# Reading a Binder Interface on an HprK-Related Kinase

Let's begin with the partners. The target is HprK-related kinase A from Gammaproteobacteria, possibly just one domain of it. The binder is a 66-residue minibinder with three helices.

Target sequence: MRLNQLETAAIANRMHRDGLCLSVGPFLVTVSGGVKGLPELLRQMYGETTVVATPDESLVDFHIRMGPGRGLRRWWRAQAVFDTDATPPFTPFPRDHAFALFEWGLNWCIAMQAHQYLMFHSAVLERNGKAVLLPAEPGSGKSTLCAALMLNGWRLLSDEFGLYRPESGLIHALPRPIPLKNESIEIIRKYSNKAVLGPVFEKTRKGDVAHLQPSKKSLLGSDQPARPAYVVFPRYIAGVEVLLHPFAKGRAFLKLSSNAFNYRLQGARGFDAVADLVDRCDTYYLEFSSLDEAVERLQRLFDEDEQDGVGGAATGQA

Starting binder sequence: QDVDEKLFDLMEQVFDFNGDDDDDMVEVVESKLEKIFKKSPDKSEEELEALVENAKLFLRIYGFIR

Everything here, from the structures to the effects on binding, is predicted by computation, and none of it has been measured.

In the starting model, the binder's first and third helices do most of the touching. Both lie against a target helix that shows W104, W108 and M112. From helix 1, L7, M11 and F15 pack there, and E12 pairs with the target's R74. From helix 3, F58 covers N107, W108, A111, M112 and F261, while E49 pairs with R264. So the surface is greasy and aromatic in the middle, with arginines around it. This design is our first current lead, and we change it step by step.

## The end of helix 1 and the middle of helix 3

The first variant carries D16→Y and F64→M. D16, late in helix 1, has no steady target contact; F64, in the binder's tail, packs on R205. Once both mutations are made, the binder is predicted to grip the target about as tightly as the current lead does, so the lead stays. Y16 now reaches F93 and L101, and M64 adds W104 to R205. But the pose shifts, and F58 loses M112, which may offset the gains.

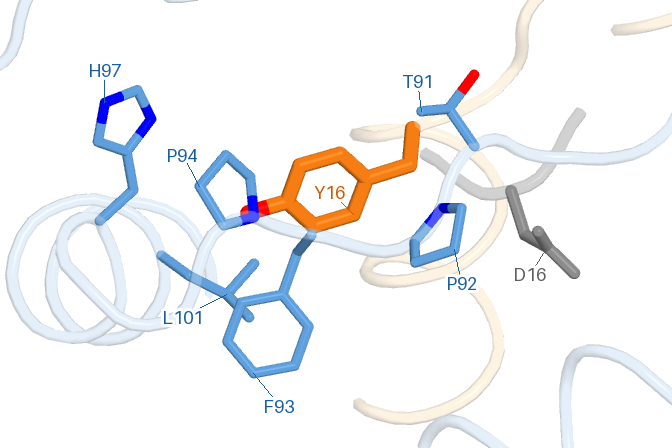
Close-up of D16→Y, with the old side chain gray, the new one orange and the target's T91, P92, F93, P94, H97 and L101 blue; the old binder is laid onto the new pose. Dashes in these pictures mark polar contacts in a single prediction; the description keeps to bonds found in a majority of the models.

Next come M11→A and N54→K. M11 sits mid-helix 1 on W75, W104, G105 and W108. N54, in helix 3, hydrogen-bonds to the backbone of A111 and F261. With this pair, the binder is expected to bind just as tightly, and the lead stays. A11 keeps only W104 and W108, while K54 gains H115, M112 and L265. Perhaps the smaller side chain's losses cancel the lysine's gains.

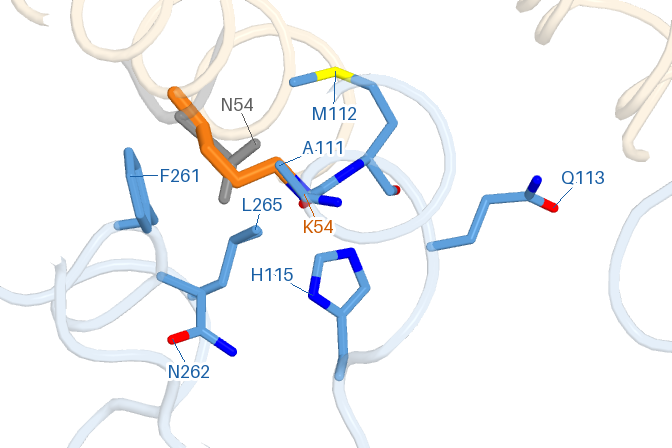
Close-up of N54→K with the target's A111, M112, Q113, H115, F261, N262 and L265.

Now N54→V alone, replacing those same two hydrogen bonds with whatever a valine can do. Given N54→V, the variant is expected to surpass the current lead in binding the target, and it becomes the new lead. V54 packs on A111, M112, F261 and N262. A likely reason is that a compact, greasy side chain suits these mostly nonpolar neighbors.

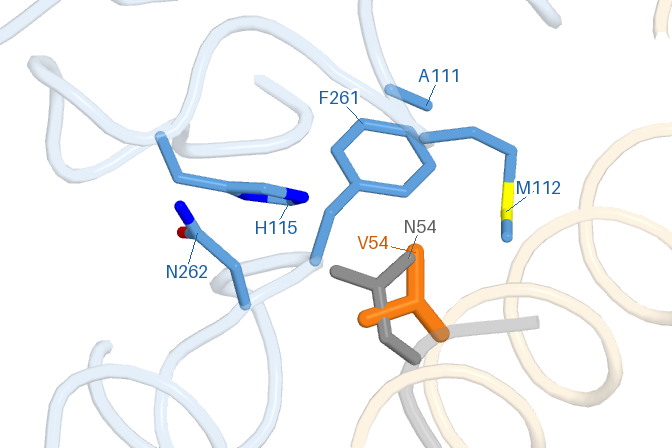
Close-up of N54→V with the target's A111, M112, H115, F261 and N262.

## Along helix 1 and across to helix 2

L10→P comes by itself. L10 packs on W108 from within helix 1. What L10→P does to binding, by prediction, is weaken it, so the lead stays. P10 has no steady contact, the pose shifts, and L7's backbone hydrogen bond to W108 disappears. Proline tends to disrupt helices, which probably matters here.

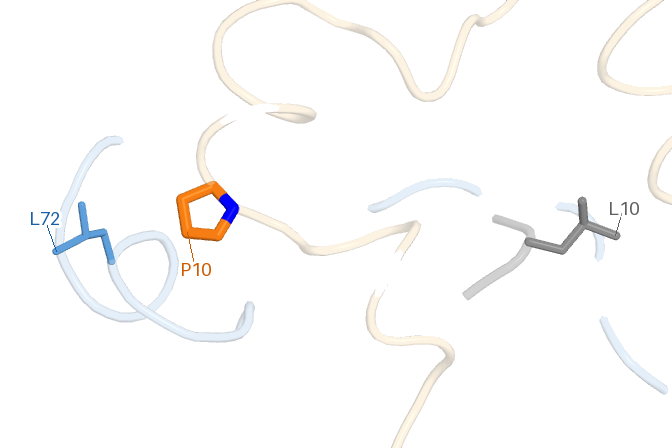
Close-up of L10→P near the target's L72, with the old binder laid onto the new pose.

The next variant pairs M11→D with K32→F. In the current lead, M11 packs on W108, and K32, in helix 2, has no steady contact. M11→D and K32→F in the binder: together, predicted to weaken binding to the target. The lead stays. D11 touches nothing steadily, though F32 finds W108, and the binder sits differently. A charged side chain is probably a poor replacement on an aromatic surface.

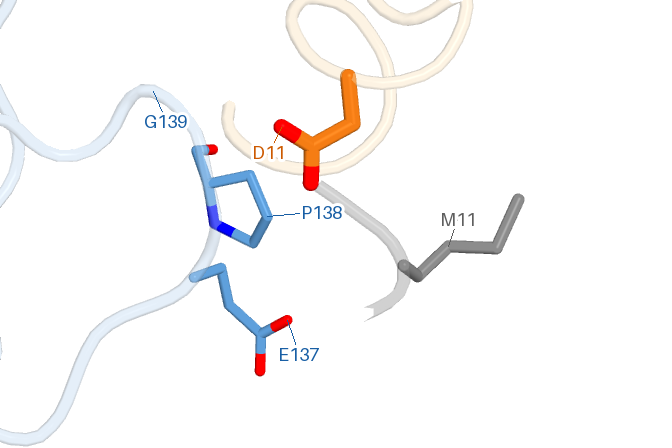
Close-up of M11→D with the target's E137, P138 and G139, the old binder laid onto the new pose.

Then D4→Y and F58→L. D4, near the start of helix 1, touches F62 and hydrogen-bonds to H63, both side chain and backbone. F58 packs on N107, W108, A111 and F261. Once these mutations are made, the binder is predicted to grip the target more loosely than the current lead does, and the lead stays. Y4 keeps only the bond to H63's backbone, and L58 loses N107. Both losses may contribute; the pair doesn't separate them.

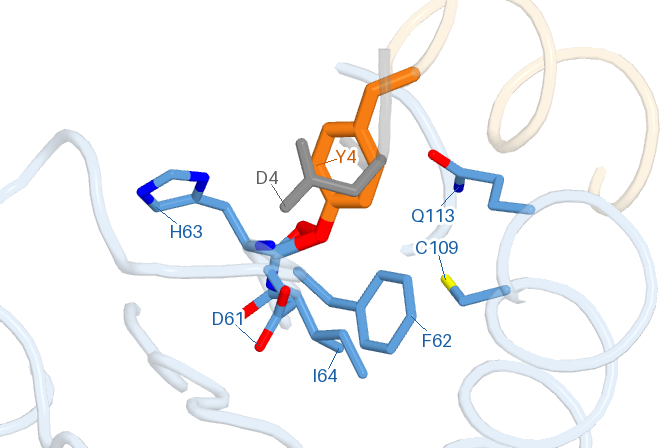
Close-up of D4→Y with the target's D61, F62, H63, I64, C109 and Q113.

V29→N is a single mutation in helix 2, where V29 makes only slight contact with W108. With V29→N, the binder is expected to bind far less tightly, so the lead stays. The model doesn't settle on a trustworthy placement, so there are no new contacts to interpret. Putting a polar side chain where a greasy one sat may be part of the trouble.

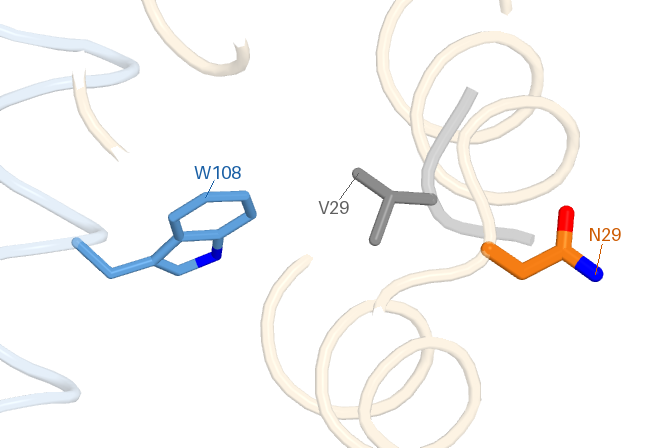
Close-up of V29→N near the target's W108, with the variant laid onto the earlier design's pose.

## Helix 1 against the strand and the nearby loop

Here we have F8→W and D16→E. F8 packs on I64, M66 and G105, and D16 forms a salt bridge with R73. Given F8→W and D16→E, the variant is expected to surpass the current lead in binding the target, and it takes over as lead. W8 adds R65 and C109, plus a hydrogen bond to R65's backbone. E16 trades R73 for T91, P92 and F93. The larger aromatic and longer acid plausibly both help, but they arrive together.

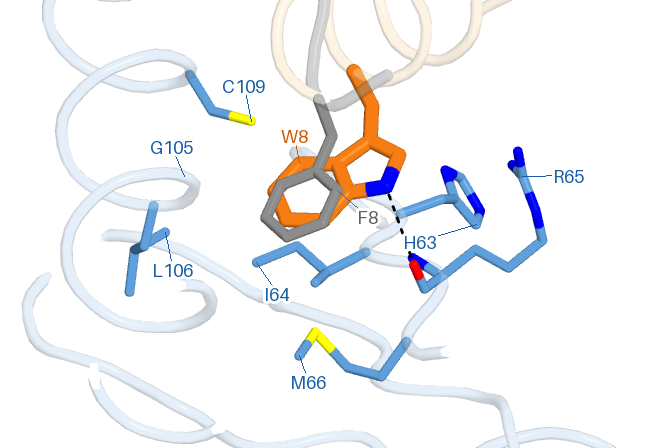
Close-up of F8→W with the target's H63, I64, R65, M66, G105, L106 and C109.

E12→M and G63→A follow. E12 lightly touches R65 and G67; G63, after helix 3, lightly touches R205 and K206. What E12→M and G63→A do to binding, by prediction, is weaken it severely, and the lead stays. M12 gains L101, while A63 has no steady contact. Losing a negative charge near arginine may hurt, but the contacts don't explain so large a drop.

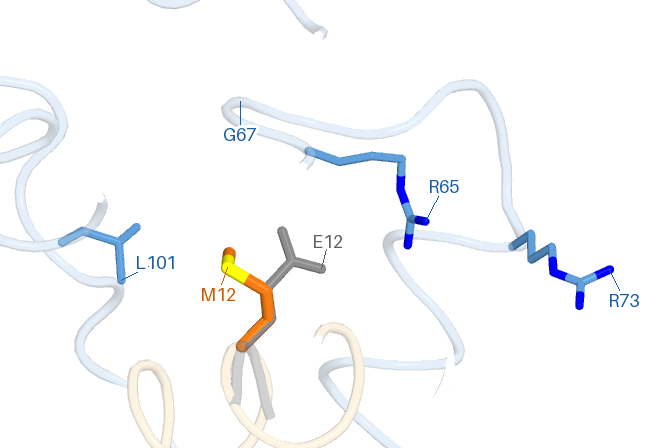
Close-up of E12→M with the target's R65, G67, R73 and L101.

Now L7→V with E16→D. L7 packs on M112 and Q113, and its backbone bonds to W108. E16 holds T91, P92 and F93. L7→V and E16→D in the binder: predicted to weaken binding to the target. The lead stays. V7 keeps its contacts and adds W108, but D16 loses the loop and only grazes R73. Aspartate's shorter side chain may simply not reach.

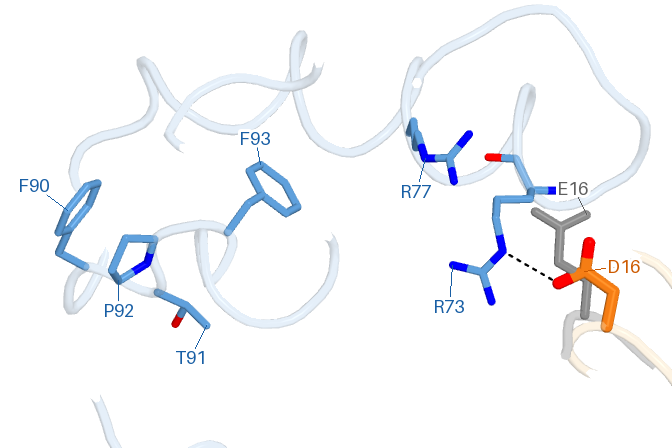
Close-up of E16→D with the target's R73, R77, F90, T91, P92 and F93.

E16→H comes with E47→L. E16 still holds that loop, and E47, in helix 3, packs on L265. Once these are made, the binder is predicted to grip the target more loosely than the current lead does, so the lead stays. H16 keeps F93 and gains Q79 but loses T91 and P92; L47 still packs on L265. The lost loop contacts are the likelier culprit, though not proven so.

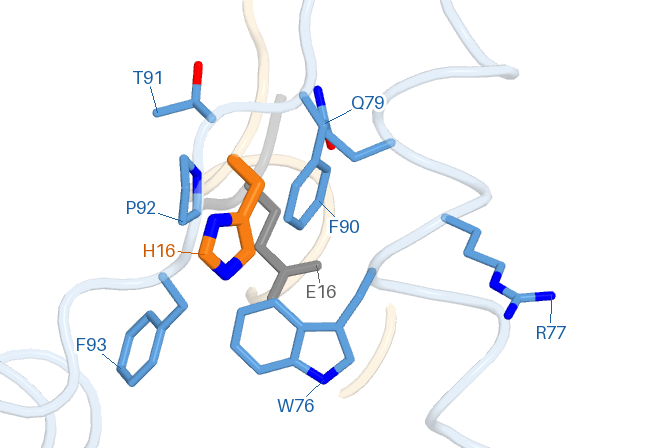
Close-up of E16→H with the target's W76, R77, Q79, F90, T91, P92 and F93.

## Around W108

M11→K and E47→K add two lysines. M11 packs on W108, and E47 on L265. With both in place, the binder is expected to bind far less tightly, and the lead stays. K47 keeps L265, but K11 has no steady contact. The pose shifts, and D4 loses its bonds to H63. As with aspartate earlier, a charge at position 11 probably suits the aromatic surface badly.

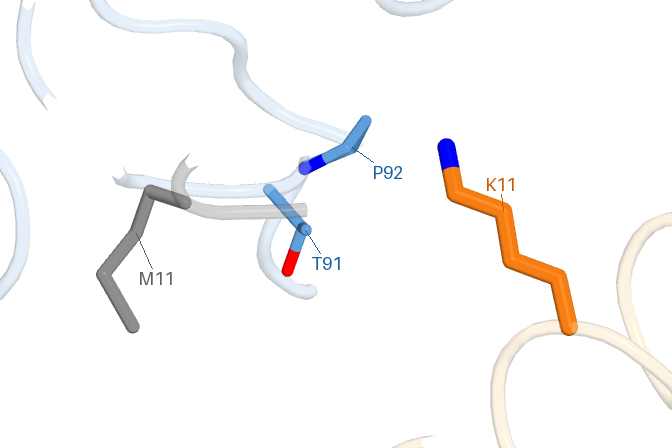
Close-up of M11→K with the target's T91 and P92, the old binder laid onto the new pose.

L10→F joins F58→L. L10 packs on W108; F58 packs on N107 and W108. Given L10→F and F58→L, the variant is expected to fall far short of the current lead in binding the target, which stays. F10 loses W108, and L58 swaps N107 for A111 and F261. L7's backbone bond to W108 goes too. Phenylalanine may be too bulky at position 10, but the two effects can't be separated.

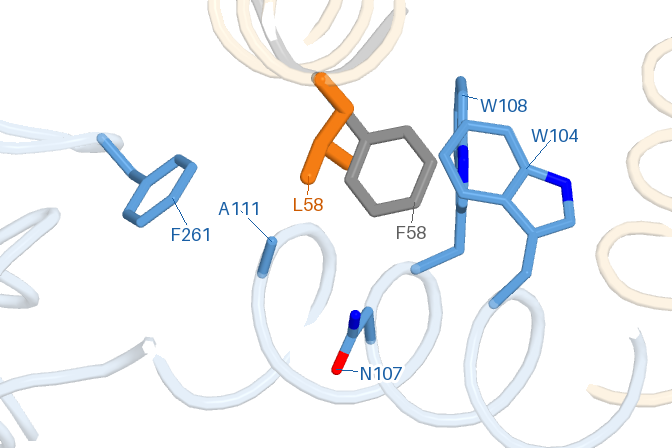
Close-up of F58→L with the target's W104, N107, W108, A111 and F261.

Next, M11→F and N18→E. M11 packs on W108, while N18, in the loop after helix 1, touches P89 and F90 and hydrogen-bonds to T91. What M11→F and N18→E do to binding, by prediction, is strengthen it, and this variant becomes the lead. F11 spreads over L101, W104, G105 and W108; E18 keeps P89 and T91. An aromatic side chain among tryptophans is a plausible source of the gain, though N18→E may share it.

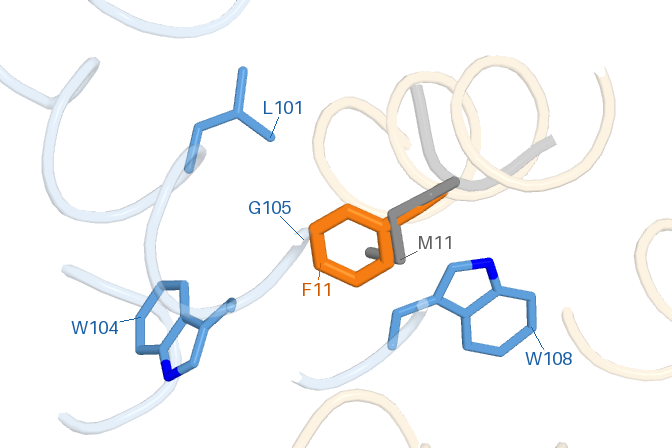
Close-up of M11→F with the target's L101, W104, G105 and W108.

V29→M returns to helix 2, again alone, where V29 just grazes W108. V29→M in the binder: predicted to weaken binding to the target. The lead stays. M29 has no steady contact. Methionine is greasy but longer, so size may matter here as well as polarity.

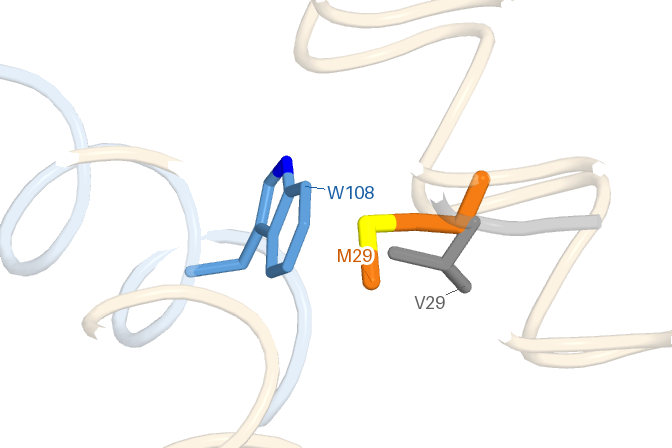
Close-up of V29→M near the target's W108.

## The two ends of the contact

D4→L and V54→S come together. D4 packs on F62 and hydrogen-bonds to H63, and V54 packs on A111, M112, F261 and N262. Once they are made, the binder is predicted to grip the target far more loosely than the current lead does, so the lead stays. L4 moves to D61 and Q113, without the H63 bonds. S54 keeps just a hydrogen bond to F261's backbone. Lost polar contacts at one end and lost packing at the other could both count.

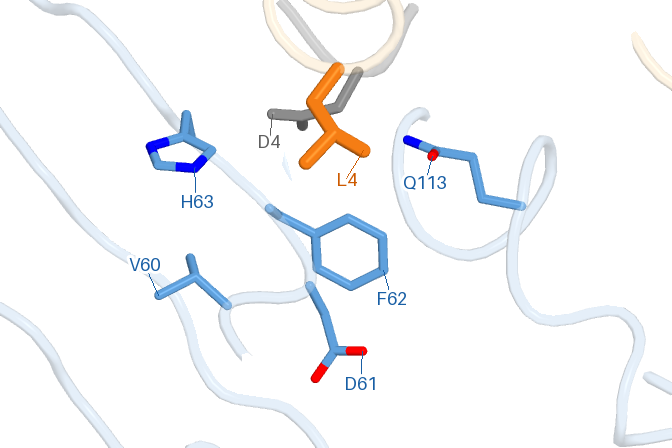
Close-up of D4→L with the target's V60, D61, F62, H63 and Q113.

F15→V and E47→D are next. F15 packs on F93, L101 and W104, and its backbone bonds to R205; E47 barely meets L265. With F15→V and E47→D, the binder is expected to bind more tightly, and the variant becomes the lead. V15 keeps L101 and the backbone bond but gives up F93 and W104, while D47 packs on L265. The contacts don't really explain this gain.

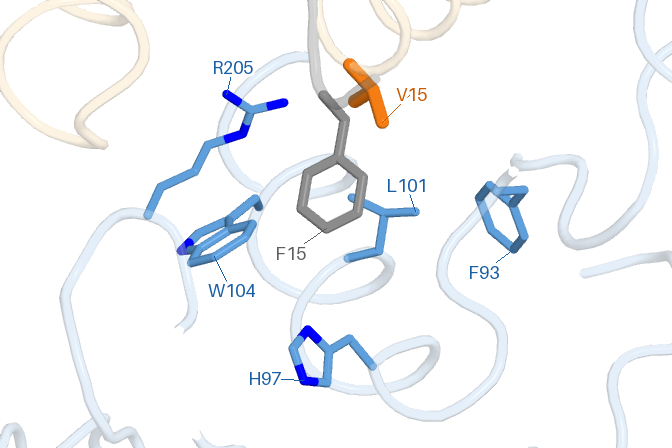
Close-up of F15→V with the target's F93, H97, L101, W104 and R205.

## The finished design

That last variant is the overall best, predicted to bind far more tightly than the start. It carries F8→W, M11→F, F15→V, D16→E, N18→E, E47→D and N54→V.

Final binder sequence: QDVDEKLWDLFEQVVEFEGDDDDDMVEVVESKLEKIFKKSPDKSEEDLEALVEVAKLFLRIYGFIR

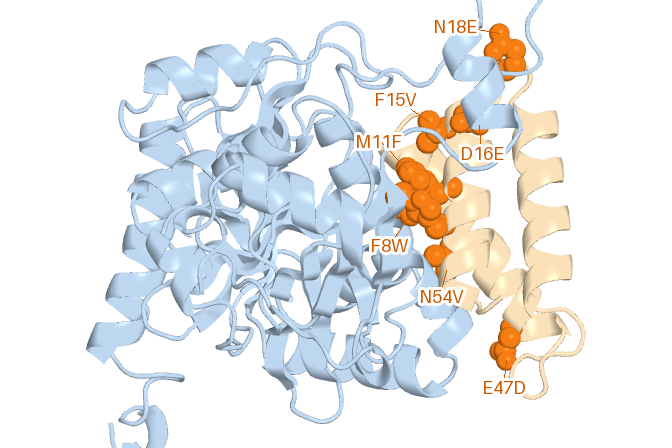
The whole final complex, with the target pale blue, the binder pale orange and the side chains that differ from the start shown as orange spheres.

## What this target wants from a binder

The predictions favor a greasy core on the binder, facing W104, W108 and M112. At position 54, valine is the clearest lesson because it was tested alone: compact and nonpolar beats asparagine, while serine falls within a much weaker pair. Position 11 favors phenylalanine; both charged replacements sit in weaker variants. Position 8 favors tryptophan. Those aromatic gains came with partner mutations, so some doubt remains.

Keep leucine at 10 and valine at 29. Proline at 10, and asparagine or methionine at 29, are each predicted to weaken binding on their own. Phenylalanine at 58 also looks worth keeping, since leucine appears in two weaker pairs.

Around that core, the predictions favor acids. D4 serves H63, and E12 and E16 face arginines in the final model, with E12 pairing with R65 and R73, and E16 with R73. At 16, glutamate looks better than aspartate or histidine, though every comparison there is paired. Valine at 15 and aspartate at 47 arrive together, so treat them as a package.

What to avoid is charge against the tryptophans, proline inside helix 1, and trading away the acids that meet H63 and the arginines. And count contacts cautiously: a variant can gain some and still be predicted to bind worse.